# Shaping a nanobody against an Alteromonadaceae nucleotidyltransferase

The target is a nucleotidyltransferase family protein from Alteromonadaceae: MRDLTVQLLKDDPLRYAALQAVAALSLPDCWIGAGFIRNLIWDHTHRRSIPTPLNDVDVVYFDSDNVSAGAETVHTGRLNTIMPALNWEVRNQARMHDKHGRPPFSSTPDAISHWIEIETTVAARLQNGSIEIFSAYGLSHNYNNTITRNPLAAQATFDSRVKNKSWLAEWPELKVQRGQIQR

The starting binder is a nanobody of 126 residues: DVQLVESGGGLVQAGGSLRVSCAASGRTSRILVMGWFRQAPGKEREFVAAIALFLGKTYYADSVKGRFTISRDSAKNTVYLQMNSLKPEDTAVYYCAASRVFDVDELPRPSFYQYWGQGTQVTVSS

Predicted structure:
């Protein structure tokens, strides 16, 4: 499944260009995650001839030496210069812990592992000419058309996201999992 | 760019204990998982244990669960394998491995790992 996901990214010109643009920034511990990967896989499992739109592009990095909001704005500006067609969302994961009253994250993969759905805890980066994948819970969940609460996430937050997102309409074979998965 | 060096192998009697360690050096900031594989003579390399460095979660082959413990010292970039209740079938060369990628479904696959140590011999006598 990892090799297939790499191939899907290579065969998607818009997503591959986004990986190249982000790689050019040389941000520390930097990944593109969430819907960038999750939606790509669901488009594939639903055999879509026209891909769903790439709405937000979630760029996440970890820089404990510069945690200012101004730094995120500068990086967003650089991406807008390189590739203005995308809606870039750039967030330093070294500053995200304060919003939730939890211990500090130790890395970008640590932060990604806390996202609300296990199918959302996925990311990619372009490194040394190769696409590298992160999947906290394994890509089999993504390819099995599930929406599963991350055990680290609150039930109410998960329920609200599933209710407010158009996922089941956009990908009708998706199934919301109500059971717990083992961490 | 990343170098892994194992130490702590040796000869031990059945039922005994041994700890092996793996020190990582070089460009280690991109490593997401470290683990242990072992290879007995005439056999393929098999997965023993792994630790996800970004979360501290540990993973074990069924054959070693409850006997072996993987741990890390992040200050020293060092991973340990504590092996208890050792059996003659645990005799092997133990290899440290590291990967820049993470997928929990692929942890048992040697091809998932980009960096390997030289190996350390563990011999369990009856």
């Amino acid at each position: 499944m990892r090799d297939l996901t790499v191939q899907l990214l290579k065969d998607d010109p818009l997503r591959y260009a986004a990986l190249q643009a982000v790689a050019a920034l040389s941000l520390p511990d930097c990944w593109i995650g969430a819907g960038f990967i999750r939606n790509l896989i669901w488009d594939h499992t639903h055999r879509r001839s026209i891909p769903t739109p790439l709405n937000d592009v979630d760029v996440v990095y970890f820089d404990s030496d510069n945690v200012s909001a101004g730094a995120e704005t500068v990086h967003t500006g650089r991406l807008n210069t390189i590739m203005p067609a995308l809606n870039w969302e750039v967030r330093n994961q070294a500053r995200m812990h304060d919003k939730h009253g939890r211990p500090p994250f130790s890395s970008t993969p640590d932060a990604i592992s806390h996202w609300i759905e296990i199918e959302t805890t996925v990311a990619a980066r372009l490194q040394n000419g190769s696409i590298e994948i992160f999947s906290a819970y394994g890509l089999s969940h993504n390819y099995n058309n599930t929406i599963t609460r991350n055990p680290l996430a609150a039930q109410a937050t998960f329920d609200s996201r599933v209710k407010n997102k158009s996922w089941l309409a956009e990908w009708p074979e998706l199934k919301v999992q109500r059971g717990q998965i083992q961490r | 760019d990343v170098q892994l060096v194992e130490s702590g192998g040796g000869l031990v009697q059945a039922g005994g204990s041994l700890r092996v360690s793996c020190a990582a050096s070089g460009r280690t900031s991109r490593i997401l998982v470290m683990g242990w594989f072992r290879q007995a003579p005439g056999k393929e390399r098999e997965f023993v244990a792994a630790i996800a460095l970004f979360l501290g979660k540990t993973y074990y082959a069924d054959s070693v669960k409850g006997r072996f413990t993987i741990s890390r010292d992040s200050a020293k970039n060092t991973v340990y394998l504590q092996m208890n209740s050792l059996k003659p079938e645990d005799t092997a060369v133990y290899y440290c491995a590291a990967s820049r990628v993470f997928d929990v479904d692929e942890l048992p696959r040697p091809s998932f790992y980009q960096y390997w140590g030289q190996g350390t011999q563990v011999t369990v006598s009856s």

The site centers on a target strand running from Glu132 to Ser135 and the loop after it, which leads to Ser140. Around them lie the target's Arg2, Trp31, Pro109, Arg125, Gln127 and Arg183. The nanobody lays its CDR3 loop along the strand, with CDR1 and CDR2 touching the surrounding surface. Residues are numbered sequentially along each chain, without an antibody numbering scheme.

All structures and outcomes here are model predictions, so experiments could show something different. Each trial makes substitutions in the current lead and is compared with it.

## CDR3 along the target strand

Trial 1 makes Phe112Ser in the binder's CDR3, and the design ranks higher. The phenylalanine rests against the target's Arg2, whereas serine only grazes it, and the binder's Val101 now packs against that arginine. Removing the ring may let Arg2 settle closer to the rest of the loop. This design becomes the current lead.

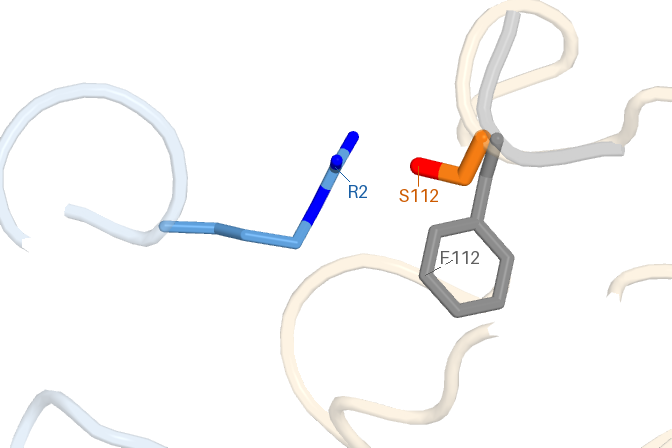
Phe112Ser beside the target's Arg2, with the old side chain in gray, the new one in orange and target residues in blue. Here and below, any dashes link polar atoms that lie close in one sampled model; only those that persist from model to model count as bonds in the text.

Trial 2 combines Asp103Tyr and Asp105Ser, and is predicted to bind far worse. In the lead, Asp103 sits against the target's Ser135, and Asp105 hydrogen bonds to the side chain and backbone of the target's Ser140. The variant has no reliable binding pose, and either substitution could be responsible.

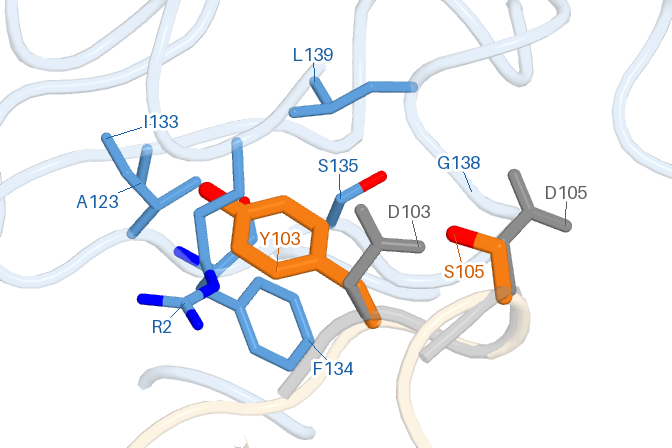
Asp103Tyr and Asp105Ser laid onto the lead's pose, near the target's Arg2, Ser135 and Leu139.

Phe102Tyr, in trial 3, ranks much lower. The binder's Phe102 pairs its backbone with the target's Ile133 and Ser135 while packing against Phe134 and Ala136. With just one added hydroxyl, the complex becomes uncertain, suggesting that the ring's surroundings are too tight or too nonpolar for that group.

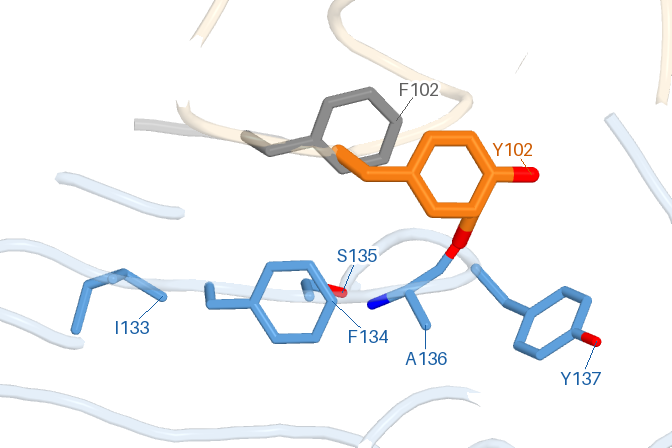
Phe102Tyr beside target residues Ile133 through Tyr137.

Trial 4 tests Asp103Trp alone, which is predicted to be strongly deleterious. Aspartate fits against the target's Ser135, but with tryptophan the binder cannot be placed with confidence. The indole may be too bulky here, and it also removes a negative charge.

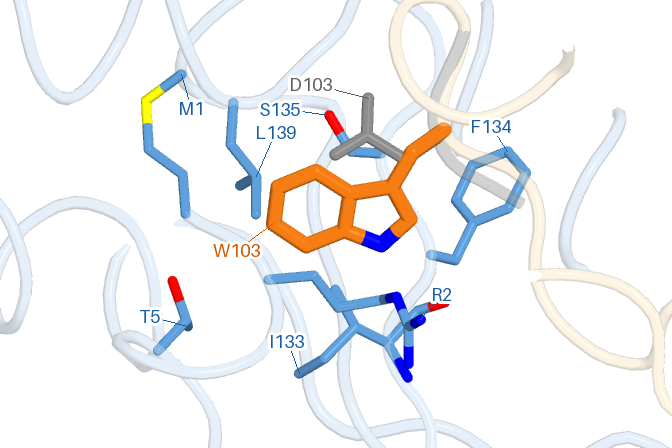
Asp103Trp laid onto the lead's pose, near the target's Arg2, Ser135 and Leu139.

In trial 5, Leu32Ile in CDR1 and Val104Leu in CDR3 together rank lower. Binder residue 32 shifts from the target's Trp31 to Phe134. Leu104 keeps valine's contact with the target's Tyr137 and adds a backbone hydrogen bond to Ser135. The binder's Phe102 also gains contact with Ser135, while its Val101 leaves Arg2. The lost packing may outweigh the gains, but the two substitutions cannot be judged separately.

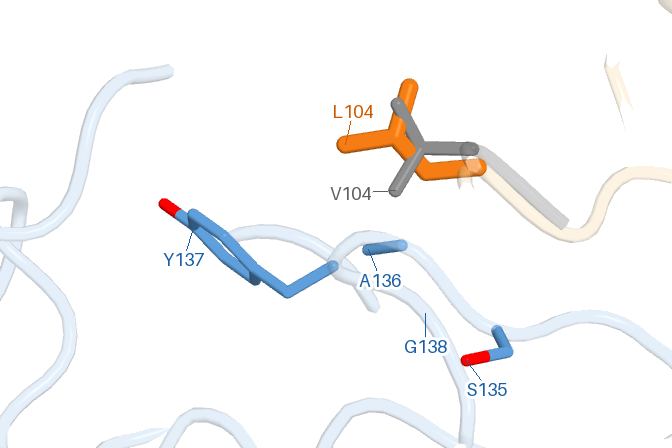
Val104Leu beside target residues Ser135 through Gly138.

Asp105Phe, trial 6, is predicted to diminish binding sharply. Phenylalanine's ring cannot reproduce the aspartate's hydrogen bonds to the target's Ser140, and no dependable pose emerges. Losing this polar anchor is a plausible cause.

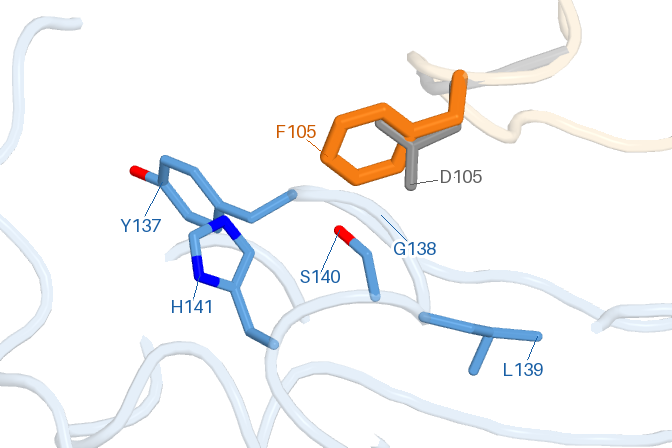
Asp105Phe laid onto the lead's pose, beside target residues Tyr137 through His141.

Trial 7 introduces Val101Asp and Ser112Asp, and the result is inferior by the score. Both new aspartates form salt bridges with the target's Arg2. Asp101 also keeps valine's packing and hydrogen bonds to the backbone of the target's Ile133, while the binder's Asp103 and Glu106 reach the target's Leu139 and Met1, respectively. These gains do not explain the drop, though placing Asp101 against the target's acidic Glu132 may carry a cost.

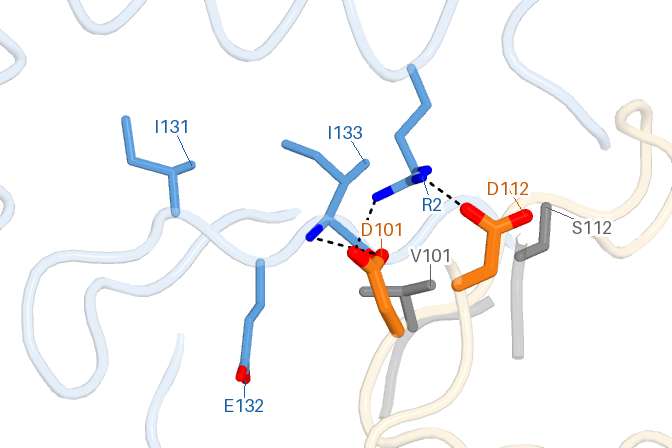
Val101Asp and Ser112Asp near the target's Arg2, Glu132 and Ile133.

Trial 8 pairs Val101Leu with Asp103Gly and ranks far lower. The lead's Val101 touches the target's Arg2 and Glu132, and its Asp103 touches Ser135, but the variant's placement is uncertain. Leucine could crowd its neighbors, or glycine could make the loop too flexible.

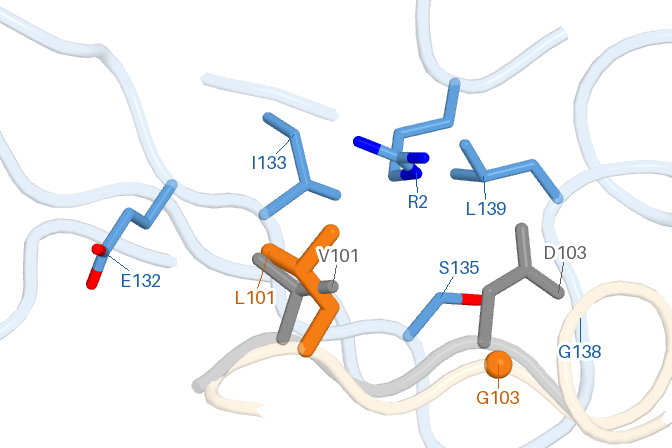
Val101Leu and Asp103Gly laid onto the lead's pose, near the target's Arg2, Glu132 and Ser135.

## CDR1, CDR2 and the middle of CDR3

Phe54Val and Asp103Glu, trial 9, are together predicted to bind much worse. Phe54 in CDR2 covers the target's Pro109 and Phe134, a nonpolar patch suited to an aromatic ring. Valine offers less surface, while glutamate lengthens the side chain next to the target's Ser135. Either change could account for the absence of a reliable pose.

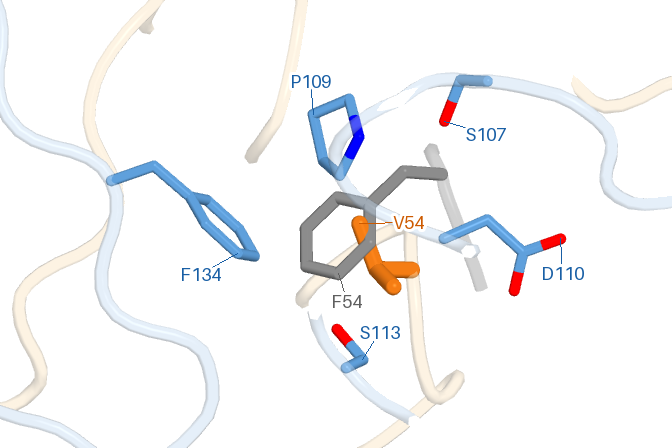
Phe54Val near the target's Pro109, Asp110 and Phe134.

Trial 10 makes Arg30Thr and Phe102Val, a combination that is far inferior by the score. Arg30 in CDR1 hydrogen bonds to the target's Gln127 and packs against both it and the like-charged Arg125. Threonine has less reach, and valine lacks the ring that meets the target's Phe134 and Ala136. With both shortened, the model finds no convincing complex.

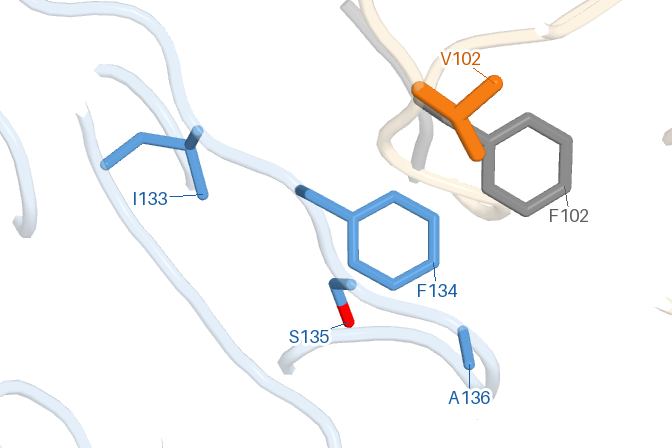
Phe102Val beside target residues Ile133 through Ala136.

In trial 11, Lys57Ile is predicted to be highly deleterious. Despite their shared positive charge, this CDR2 lysine lies against the target's Arg183 and hydrogen bonds to its backbone. Isoleucine leaves the pose in doubt, so lysine's reach and polar tip seem to matter more than any repulsion.

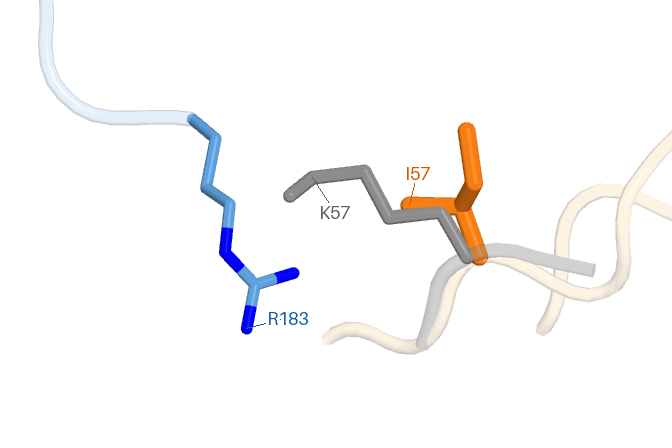
Lys57Ile laid onto the lead's pose, beside the target's Arg183.

Arg30Leu with Phe102Leu, trial 12, ranks much lower. Leucine cannot make Arg30's side-chain hydrogen bond to the target's Gln127, nor offer Phe102's flat face to the target's Phe134. No trustworthy pose results. Hydrophobicity alone may be insufficient at binder position 102, although the CDR1 change clouds that inference.

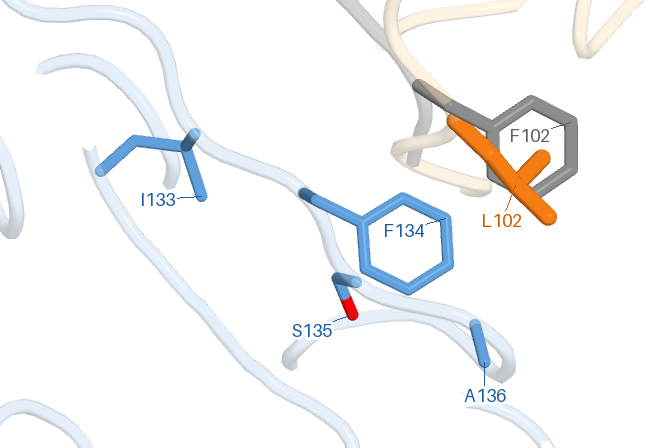
Phe102Leu beside target residues Ile133 through Ala136.

Trial 13, Val104Ala, is predicted to boost binding greatly. Alanine still touches the target's Tyr137 and adds a backbone hydrogen bond to Ser135. The binder's Phe102 gains packing on Ser135 and its Asp103 bonds to the target's Leu139 backbone, although its Arg30 loses packing on Gln127. Leu104 makes the same Ser135 bond in trial 5, so that bond may be only part of the story: a small side chain probably lets the whole loop seat more comfortably. Ala104 joins Ser112 in the current lead.

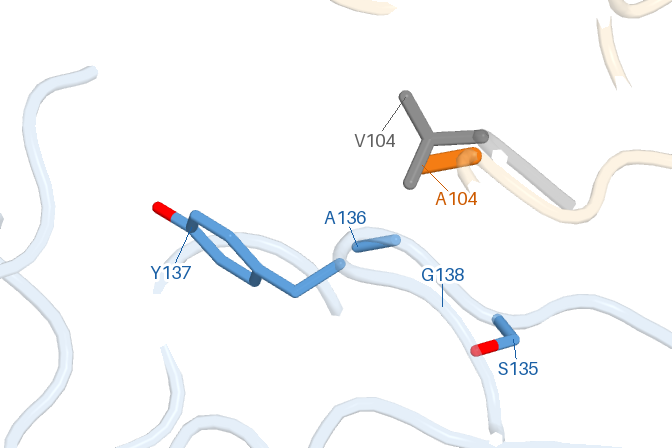
Val104Ala beside target residues Ser135 through Gly138.

Trial 14 brings together Leu55Asn and Val101Ser, and is superior by the score. Leu55 in CDR2 only brushes the target's Asp110, Ser113 and His114, and asparagine makes no lasting contact. Ser101 trades packing on the target's Glu132 for a hydrogen bond to the Ile133 backbone, as Asp101 also makes in trial 7, but adds no charge. The binder's Arg30 regains its packing on Gln127, and its Glu106 bonds to the target's Met1 backbone. Neither substitution can take sole credit, and both pass into the current lead.

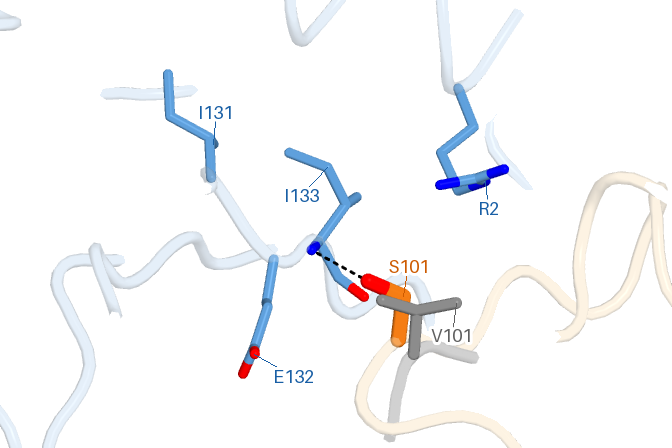
Val101Ser near the target's Arg2, Glu132 and Ile133.

## The edges of the interface

Asp105Tyr, in trial 15, is predicted to bind worse. The lead's aspartate packs against the target's Gly138 and hydrogen bonds to Leu139 and Ser140, whereas tyrosine just skims this region. The binder's Asp103 shifts its packing from Leu139 to Gly138, and its Glu106 loses a salt bridge and a hydrogen bond to the target's Arg2. The larger ring appears to disturb its neighbors too.

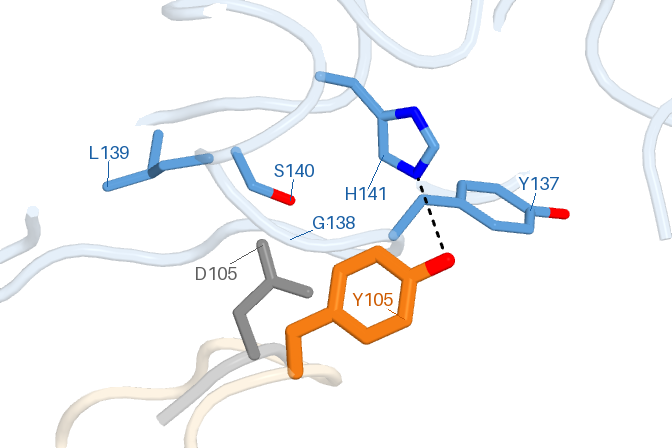
Asp105Tyr beside target residues Tyr137 through His141.

Trial 16 makes Ser101Arg, which ranks lower. Serine's hydrogen bond to the target's Ile133 disappears, and the new arginine lies against the target's Arg2, bringing two positive charges together. The binder's Arg30 also loses its backbone bond to the target's Arg125. Repulsion and the lost bonds probably both contribute.

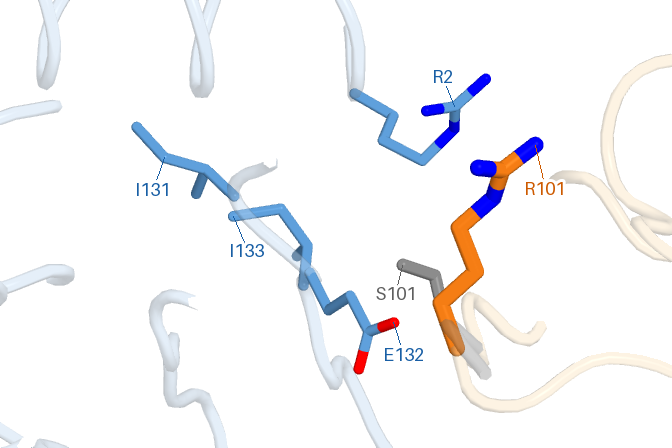
Ser101Arg near the target's Arg2, Glu132 and Ile133.

In trial 17, Arg30Tyr and Phe54Asn are predicted to diminish binding. Tyr30 preserves the hydrogen bonds to the target's Arg125 and Gln127 but no longer packs on Arg125, which now has the binder's like-charged Arg100 close by. Asn54 keeps contact with the target's Pro109 and gains a backbone bond to Ser106, but leaves Phe134. Losing that aromatic contact is one possible cause, though neither substitution is tested alone.

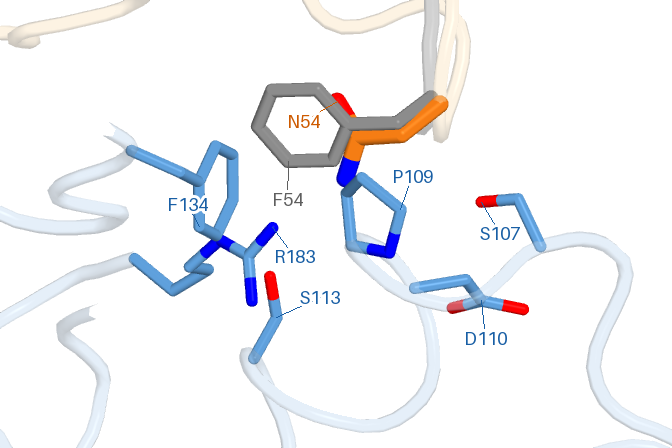
Phe54Asn near the target's Pro109, Asp110 and Phe134.

Asp105Trp, trial 18, is inferior by the score. Tryptophan still touches the target's Gly138 and forms hydrogen bonds to the Tyr137 backbone and His141, but gives up those to Leu139 and Ser140. The binder also loses packing from Lys57 to Arg183 and from Asp103 to Leu139, along with Glu106's hydrogen bond to the Arg2 backbone. The new bonds apparently do not make up for the aspartate's.

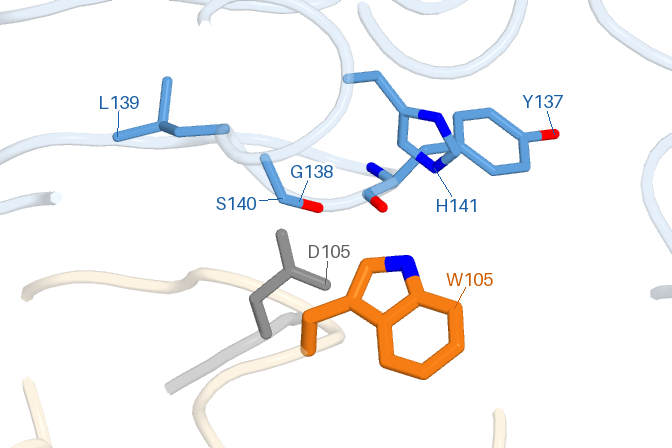
Asp105Trp beside target residues Tyr137 through His141.

## The whole interface

The best design comes from trial 14 and carries Leu55Asn, Val101Ser, Val104Ala and Phe112Ser. It ranks far higher than the starting nanobody, and its interface is modelled with confidence.

Its sequence is: DVQLVESGGGLVQAGGSLRVSCAASGRTSRILVMGWFRQAPGKEREFVAAIALFNGKTYYADSVKGRFTISRDSAKNTVYLQMNSLKPEDTAVYYCAASRSFDADELPRPSSYQYWGQGTQVTVSS

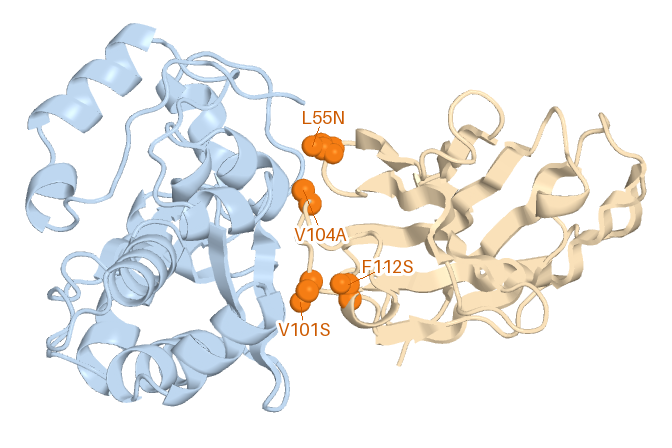
The final complex, with the target in pale blue, the binder in pale orange and the side chains that differ from the start as orange spheres.

The predictions favor a CDR3 whose backbone pairs with the target's Ile133 and Ser135. Binder position 102 suits phenylalanine, packed against the target's Phe134 and Ala136, with small side chains nearby: alanine at 104 and, with less direct evidence, serine at 101. Aspartates at 103 and 105 hold the target's Leu139 and Ser140, while Glu106 pairs with its Arg2 and Ser112 is preferred over a ring.

Outside CDR3, the predictions favor a long, polar side chain at 57 to reach the target's Arg183. They also support keeping Phe54 over the target's Pro109 and Phe134, Leu32 against Trp31, and Arg30 beside Gln127, though these three are only changed alongside other positions.

The changes to avoid, by these predictions, are bulky rings at 103 or 105, an added hydroxyl at 102, isoleucine at 57 and a positive charge at 101. Extra salt bridges to the target's Arg2 do not guarantee a higher rank, and the largest predicted gain comes from making a side chain smaller.